The target is hemerythrin from Gammaproteobacteria.

Target sequence: METSHTLAPALGNPEIDSDHANFEQLLHQVLEASNAEFPALFRQLADEVKAHFERENQLMEESQYPAIAEHRGEHRRVLGDFEQFLTRLDRGRINFCRAYAMETLPGWFSLHVTTMDAALVQHLKVYSDIVHEAS

Starting nanobody binder, numbered sequentially along the chain: QVQLAESGGGLVQPGGSLRLSCSASGGTSGILVMGWYRQAPGKQRELVASIPVRRSDITNYADSVKGRFTISRDNVEKRVYLEMNNLKPEDTAVYYCNAETFPPEYWGQGTQVTVSS

Structure prediction before any mutation:
């Protein structure tokens, strides 16, 4: 068993669950970071979110996920937010980014996982069953 | 909308002290961070100190003011303070209060601090 899923439950898809565990671990490091450590860790968090969203988007495309437009739209919104945060980080606004990570990200992550990602994982299970039966 | 009002600036001799105050009014519930910035003539505005509203133990200071300046907050009054001790001529600037929300940030009108021998 890897790290615990303290903000959101495991969904039963190994790749998605691993990405979510990595997000939670990195967020914890970000929240405990010194002012000197914070910029690099926050950039790493943004990179991991982008990579995770790319993997989920690919799964949605390959499985013909009916709600792909809504889910990708949320991914684009969040990535747009991170771009604004990284701009402020470049200007030395460390505590703004820290407050966002502390006040907003945990709640957003928990909700996103238990609603949108949970629906995707259920779809992926059904899709996998259909593909295996047709073969 | 957030409105910010600074006070406490003035003329002081080197080695002296000043206490700046900033009050926030209007739609203040969305404020994540408050802070102080300064701008000397011919220079860019720079961070002096910042404090998150919900983690006031995690302050950030410019290296040039560490150990001399202290930022603090009064949660009830939505005020932020800057205690400035051992002031130096290079601290001379207009000091601006800042409040950051997501997405916009807000600035006060500024208060002049002049340190002159």
């Amino acid at each position: 068993m890897e790290t615990s899923h303290t903000l959101a439950p495991a969904l039963g898809n190994p790749e998605i669950d691993s990405d979510h565990a990595n997000f939670e671990q990195l967020l914890h490091q970000v929240l405990e970071a010194s002012n000197a450590e914070f910029p690099a860790l926050f950039r790493q968090l943004a990179d991991e979110v982008k990579a995770h969203f790319e993997r989920e988007n690919q799964l949605m495309e390959e499985s013909q996920y009916p709600a792909i437009a809504e889910h990708r739209g949320e991914h684009r919104r969040v990535l747009g937010d991170f771009e604004q945060f990284l701009t402020r980080l470049d200007r030395g606004r460390i505590n703004f980014c820290r407050a966002y990570a502390m006040e907003t990200l945990p709640g957003w992550f928990s909700l996103h996982v238990t609603t949108m990602d949970a629906a995707l994982v259920q779809h992926l299970k059904v899709y996998s069953d259909i593909v295996h039966e047709a073969s | 909308q957030v409105q910010l009002a600074e006070s406490g600036g003035g003329l002081v001799q080197p080695g002296g002290s000043l206490r700046l105050s900033c009050s926030a009014s209007g739609g203040t519930s969305g404020i994540l961070v408050m802070g102080w910035y300064r701008q000397a003539p011919g220079k860019q505005r720079e961070l002096v100190a910042s404090i998150p509203v919900r983690r006031s133990d995690i302050t950030n200071y410019a290296d040039s003011v560490k150990g001399r300046f202290t930022i603090s907050r009064d949660n009830v009054e939505k005020r932020v303070y800057l205690e400035m001790n051992n002031l130096k001529p290079e601290d001379t600037a207009v000091y601006y209060c800042n409040a950051e929300t997501f997405p916009p940030e807000y600035w006060g009108q500024g208060t002049q601090v002049t340190v002159s021998s």

All structures and binding effects described here are computational predictions, and none has been measured.

Would ordering p.Thr59Tyr with p.Thr101Ala give me a better binder than the starting design?

Prediction: No, a worse binder. Binder Thr59 in CDR2 hydrogen-bonds to target Asn35, and binder Thr101 in CDR3 to target Arg88. Both bonds use the binder's backbone, and both survive the side-chain changes. The contacts therefore do not explain the decline, and the starting design stays.

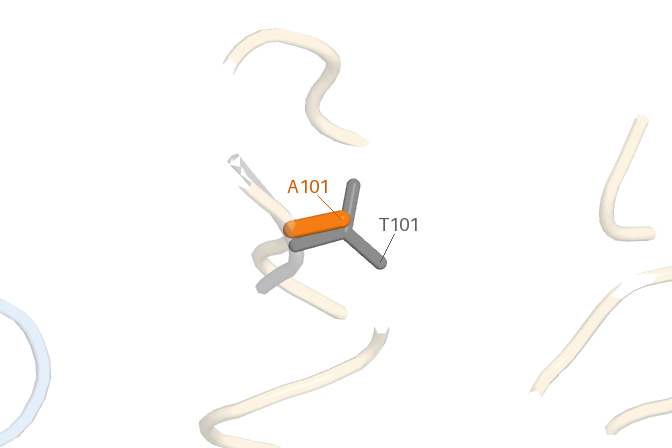
Close-up of p.Thr101Ala, with the old side chain gray and the new one orange; target residues, blue in these views, are too distant to be drawn. Only one of the repeated predictions is pictured each time, with dashes for its possible hydrogen bonds; the text follows the consensus of the predictions, so the two can differ.

Is the variant with p.Ile58Lys and p.Glu105Asp expected to outperform the starting design?

Prediction: Yes, it outperforms. In CDR2, Lys58 keeps isoleucine's backbone bond to target Asn95 and its packing against target Arg98. It adds a hydrogen bond to the backbone of target Ala33, though it also brings a positive charge near Arg98. In CDR3, Glu105 forms a salt bridge with target Arg93, while the shorter Asp105 pairs with both Arg88 and Arg93. Elsewhere, binder Asn60 gains packing on target Ile94, binder Tyr37 stops packing on Arg93, and Thr101 loses its bond to Arg88.

The added polar contacts may account for the gain, but neither change is tested alone. Both are carried forward in the best design so far.

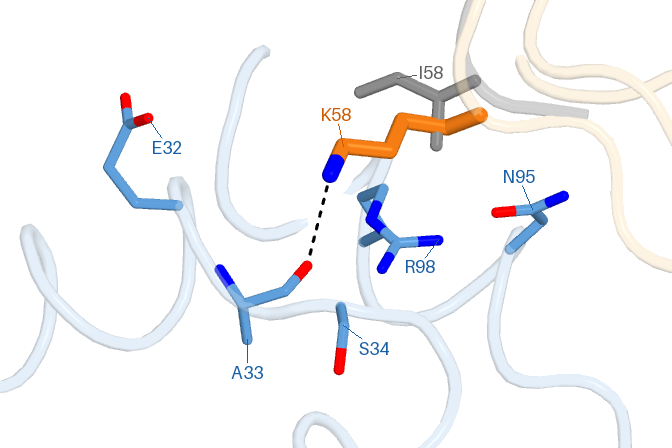
Close-up of p.Ile58Lys with target Glu32, Ala33, Ser34, Asn95 and Arg98.

Do p.Ser56Pro and p.Thr101Ala together weaken predicted binding?

Prediction: Yes, they do. Binder position 56 in CDR2 has no lasting contact as serine or proline, and position 101 only grazes target Arg88 and Phe96 as threonine or alanine. Binder Leu32 gains packing on target Ala99, while binder Pro103 loses its backbone bond to Arg88. Any cost may be indirect, through loop shape. The pair is set aside.

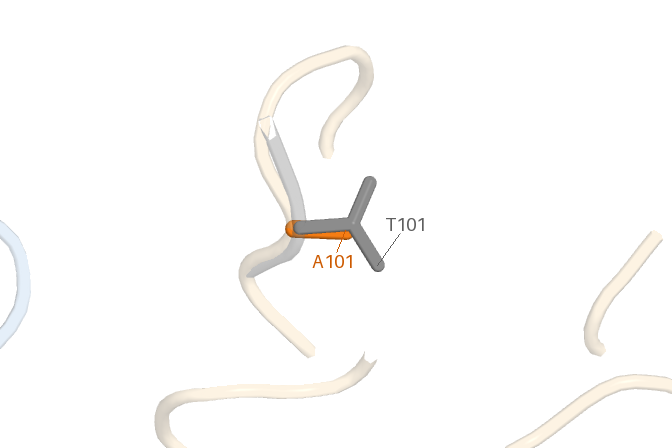
Close-up of p.Thr101Ala, with no target residue near enough to be drawn.

If I drop the variant with p.Pro52Val and p.Pro104Asp from the panel, am I likely to miss a better binder?

Prediction: No, drop it; binding declines. In CDR2, Pro52 rests on target Asn95, and valine reaches Ala99 as well. In CDR3, Pro104 has no stable contact, and aspartate merely brushes target Arg88. Binder Ser56 replaces Arg55 against target Met102, Thr101 regains its bond to Arg88, and Lys58 loses its bond to Ala33. Removing the prolines could loosen the loops, but these mixed contacts give no clear cause.

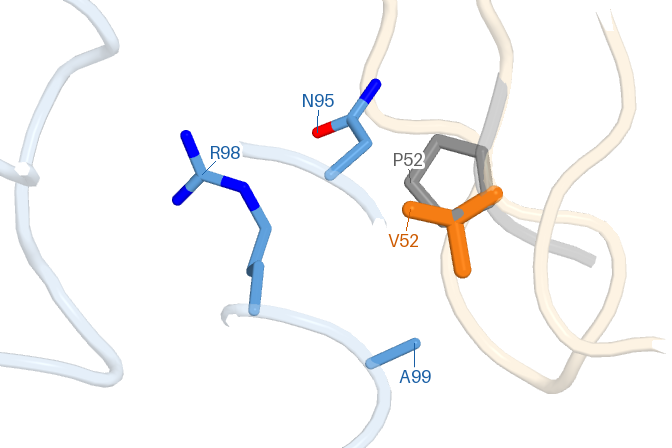
Close-up of p.Pro52Val with target Asn95, Arg98 and Ala99.

In which direction, if any, does predicted binding move with p.Leu32Tyr, p.Ser50Glu and p.Arg54Leu?

Prediction: Sharply downward. The variant cannot be placed on the target with confidence, so only the old contacts are known. Leu32 in CDR1 lies against target Phe96 and Glu103. In CDR2, Ser50 hydrogen-bonds to target Asn95, while Arg54 touches Met102 and forms a salt bridge with Glu103. Leucine cannot make that bridge, and glutamate may be too large for serine's place, but the loss cannot be assigned to one change.

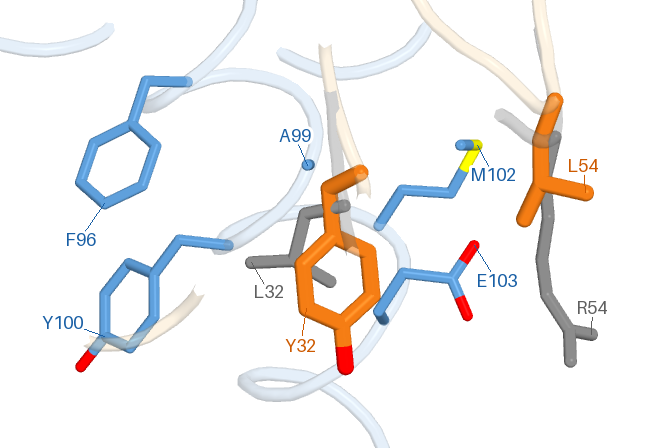
Close-up of p.Leu32Tyr and p.Arg54Leu with target Phe96, Ala99, Tyr100, Met102 and Glu103.

Is p.Pro52Val with p.Arg55Tyr expected to be affinity-enhancing, affinity-reducing or affinity-neutral?

Prediction: Affinity-reducing. Here Val52 packs only against target Asn95, as proline does. Arg55 in CDR2 lies against target Met102, whereas tyrosine hardly reaches it. Binder Ser56 picks up Met102 and Leu32 picks up Ala99, while Lys58 loses its bond to Ala33. The new ring seems poorly seated, and the best design so far is unchanged.

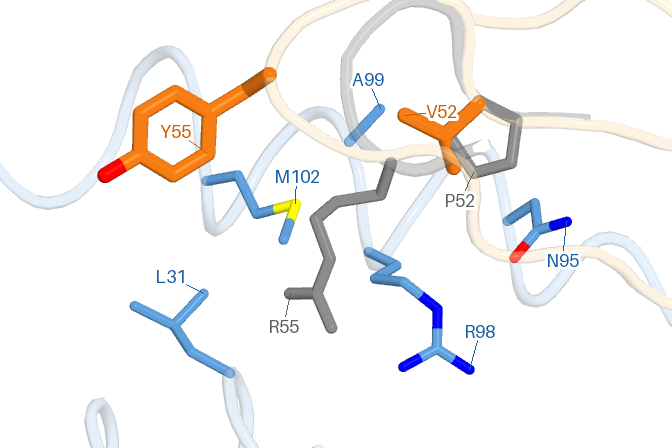
Close-up of p.Pro52Val and p.Arg55Tyr with target Leu31, Asn95, Arg98, Ala99 and Met102.

Would ordering p.Pro52Val, p.Arg55Tyr and p.Ser56Pro together give me a better binder than I have now?

Prediction: Yes, a better binder. Val52 extends proline's contact with target Asn95 to Ala99, and Tyr55 covers Glu103 as well as the Met102 that arginine touches. A branched side chain and a broad ring suit the nonpolar alanine and methionine on this helix. Binder Lys58 also reaches Met102, though it gives up Ala33. Asn60 bonds to target Asn35, and Thr101 to Arg88.

Only p.Ser56Pro separates this variant from the previous one, yet position 56 still has no lasting target contact. Proline restricts the backbone and may hold CDR2 in a shape that seats its neighbours. Its benefit appears to depend on context, since it accompanies a decline when paired with p.Thr101Ala. All three changes are carried forward.

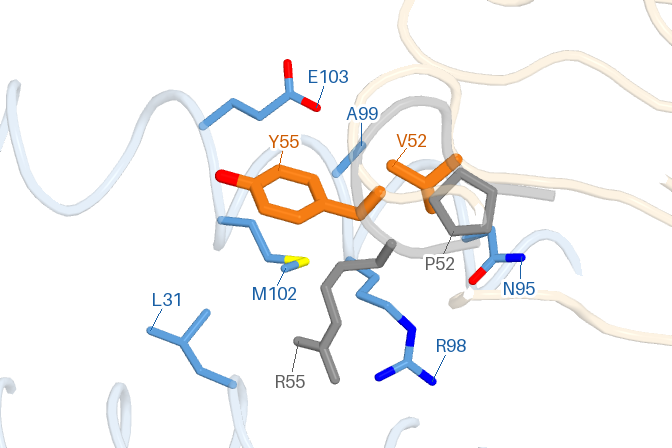
Close-up of p.Arg55Tyr and p.Pro52Val with target Leu31, Asn95, Arg98, Ala99, Met102 and Glu103.

Is the variant with p.Pro103Asp and p.Pro104Asp expected to outperform the best design so far?

Prediction: No, they perform about alike. Neither CDR3 proline holds a steady contact. Of the aspartates, only Asp103 approaches the target, skimming Arg88. Binder Phe102 loses its packing on target Gln84 and Phe96, and Asp105 its bridge to Arg88, at no evident net cost. Extra negative charge near the target's arginines brings no new salt bridge, and the changes are not kept.

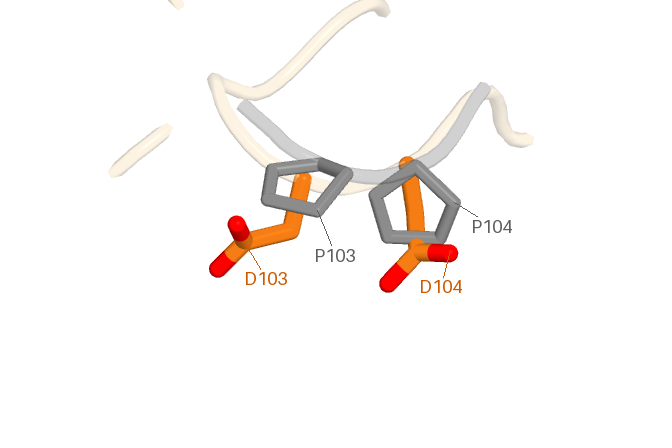
Close-up of p.Pro103Asp and p.Pro104Asp, with no target residue near enough to be drawn.

Do p.Thr101Ala and p.Pro103Asp weaken predicted binding?

Prediction: No, binding looks largely unaffected. Thr101's backbone bond to target Arg88 gives way to alanine's faint contact with Arg88 and Phe96. Binder position 103 stays out of steady contact. Binder Phe102 trades target Gln84 for Tyr100, Leu32 gains Ala99, and Asp105 loses its bridge to Arg88. These shifts may offset one another, and neither change is adopted.

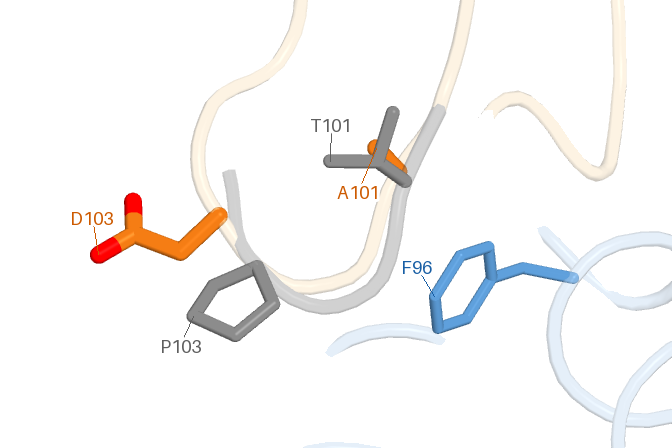
Close-up of p.Thr101Ala and p.Pro103Asp with target Phe96.

If I leave p.Leu32Phe with p.Tyr55Gly off the panel, am I likely to miss a better binder?

Prediction: No, leave it off; binding declines steeply. Phe32 keeps leucine's contact with target Phe96 and adds Ala99. Gly55, lacking a side chain, gives up tyrosine's packing on Met102 and scarcely meets Glu103. Binder Pro56 now touches Met102, but Val52 loses Ala99, and Lys58 loses both Met102 and its backbone bond to Asn95. Removing the ring and adding flexibility plausibly unsettles CDR2, although Phe32 may contribute.

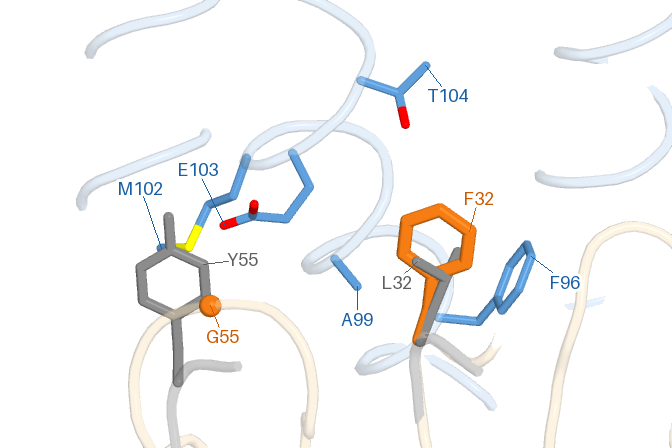
Close-up of p.Leu32Phe and p.Tyr55Gly with target Phe96, Ala99, Met102, Glu103 and Thr104.

Which way, if at all, do p.Gly30Ser and p.Thr101Ala move predicted binding?

Prediction: No clear change in either direction. Binder position 30 in CDR1 has no persistent contact as glycine or serine. Ala101 again exchanges the backbone bond to target Arg88 for light contact with Arg88 and Phe96. That bond appears dispensable in this design, but with no gain the changes are left behind.

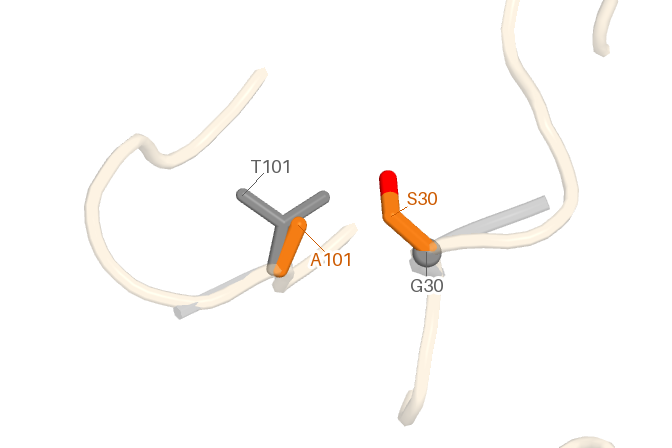
Close-up of p.Thr101Ala and p.Gly30Ser, with no target residue near enough to be drawn.

Should p.Leu32Tyr with p.Tyr55Trp be predicted to enhance affinity, reduce it or leave it alone?

Prediction: Affinity-reducing. Leu32 packs against target Phe96, and tyrosine spreads onto Ala99 and Glu103 too. Trp55 touches the same Met102 and Glu103 as Tyr55. No contact is lost, so the contacts do not explain the result. The larger rings may fit less comfortably, and neither is kept.

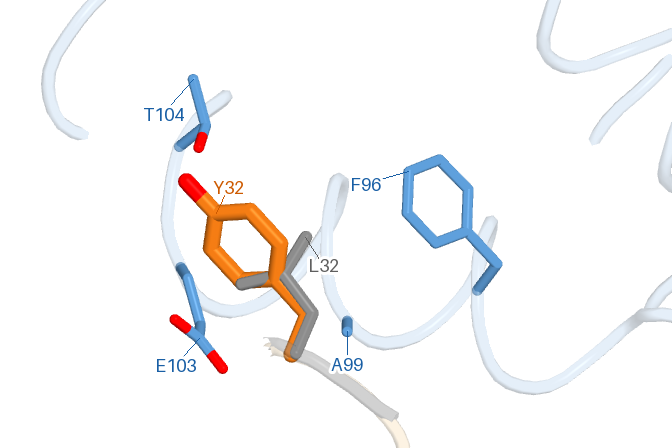
Close-up of p.Leu32Tyr with target Phe96, Ala99, Glu103 and Thr104.

Would ordering p.Val33Tyr, p.Asn98Gly and p.Asp105Glu give me a better binder than the best design so far?

Prediction: No, a much worse binder, with no reliable bound arrangement to inspect. Before the changes, Val33 in CDR1 sits against target Asn95 and Phe96. In CDR3, binder Asn98 grazes target Arg93, and Asp105 bridges Arg88 and Arg93. The starting design accommodates Glu105, so crowding by Tyr33 or loosening by Gly98 seems the likelier cause, though neither is isolated.

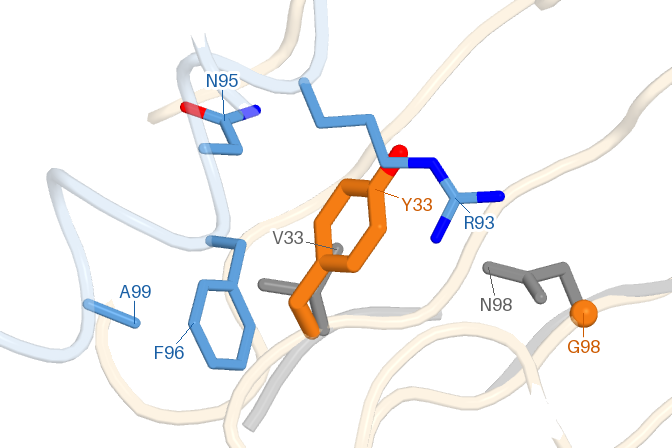
Close-up of p.Val33Tyr and p.Asn98Gly, laid onto the earlier design's pose, with target Arg93, Asn95, Phe96 and Ala99.

Is the variant with p.Val52Gln, p.Thr59Gln and p.Glu100Asp expected to outperform the best design so far?

Prediction: No, it underperforms by a wide margin. Gln52 retains valine's contact with target Ala99 but replaces packing on Asn95 with a hydrogen bond. Gln59 keeps the backbone bond to target Asn35. In CDR3, Glu100 packs against target Arg93 and Phe96 and forms a salt bridge with Arg93. Aspartate preserves all of this except the packing on Arg93, and adds a bridge to Arg88 while binder Asp105 loses its own. The new polar bonds may not repay the lost packing, but the size of the decline is not well explained.

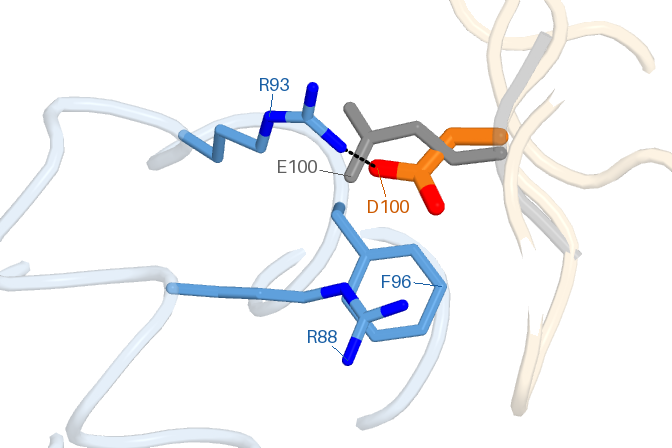
Close-up of p.Glu100Asp with target Arg88, Arg93 and Phe96.

Do p.Leu32Lys, p.Val33Leu and p.Arg54Ser weaken predicted binding?

Prediction: Yes, greatly. Lys32 leaves leucine's partner, target Phe96, for Glu103. Leu33 keeps valine's contacts with Asn95 and Phe96 and adds Ala99. Ser54 hydrogen-bonds to Glu103, where arginine packs against it. Binder Asn60 also loses its packing on target Ile94, Glu100 its packing on Arg93, and Thr101 its bond to Arg88. Taking nonpolar cover from Phe96 is a plausible cost, though all three changes may play a part.

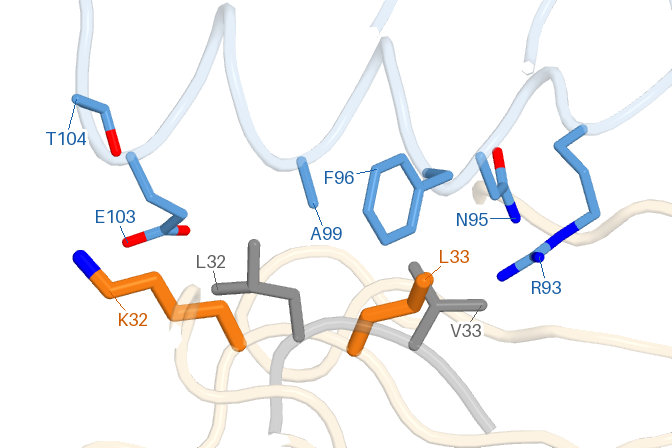
Close-up of p.Val33Leu and p.Leu32Lys with target Arg93, Asn95, Phe96, Ala99, Glu103 and Thr104.

The best design overall carries p.Pro52Val, p.Arg55Tyr, p.Ser56Pro, p.Ile58Lys and p.Glu105Asp. It is predicted to bind far better than the starting design, with moderate confidence in its modelled interface.

Final sequence: QVQLAESGGGLVQPGGSLRLSCSASGGTSGILVMGWYRQAPGKQRELVASIVVRYPDKTNYADSVKGRFTISRDNVEKRVYLEMNNLKPEDTAVYYCNAETFPPDYWGQGTQVTVSS

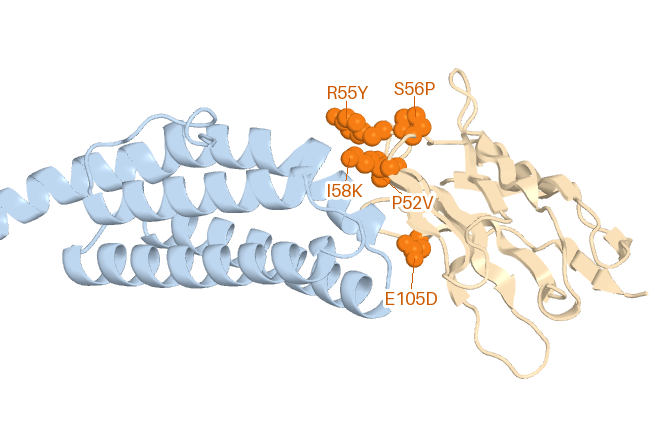
The whole final complex, with the target pale blue, the binder pale orange and the side chains that differ from the start as orange spheres.

The predictions favor a binder that covers the target's helical surface from Asn95 to Glu103 with closely fitting side chains. Compact, nonpolar Leu32 and Val33 lie on target Phe96, joined by binder Phe102, which also meets Asp81, Gln84 and Phe85. Target Asn95 takes hydrogen bonds from the small, polar Ser50 and the backbone of Lys58. Binder Val52 covers Ala99, the Tyr55 ring covers Met102 and Glu103, and the long chains of Arg54 and Lys58 add packing. Pro56 seems to support this arrangement from outside the interface.

The target's Arg88 and Arg93 call for acidic partners, supplied by binder Glu100 and Asp105. Framework Tyr37 also hydrogen-bonds to Arg93, while binder Thr59 and Asn60 hold target Asn35. Further aspartates at binder positions 103 and 104 bring no predicted gain.

The predictions disfavor variants with aromatic rings at binder positions 32 and 33, lysine at 32, glutamate at 50, glutamine at 52, shorter side chains at 54, or glycine or tryptophan at 55. Each is tested alongside other changes, so these are cautions about combinations. Above all, the predictions favor judging CDR2 as a unit, because the same valine and tyrosine fare differently with and without a neighbouring proline.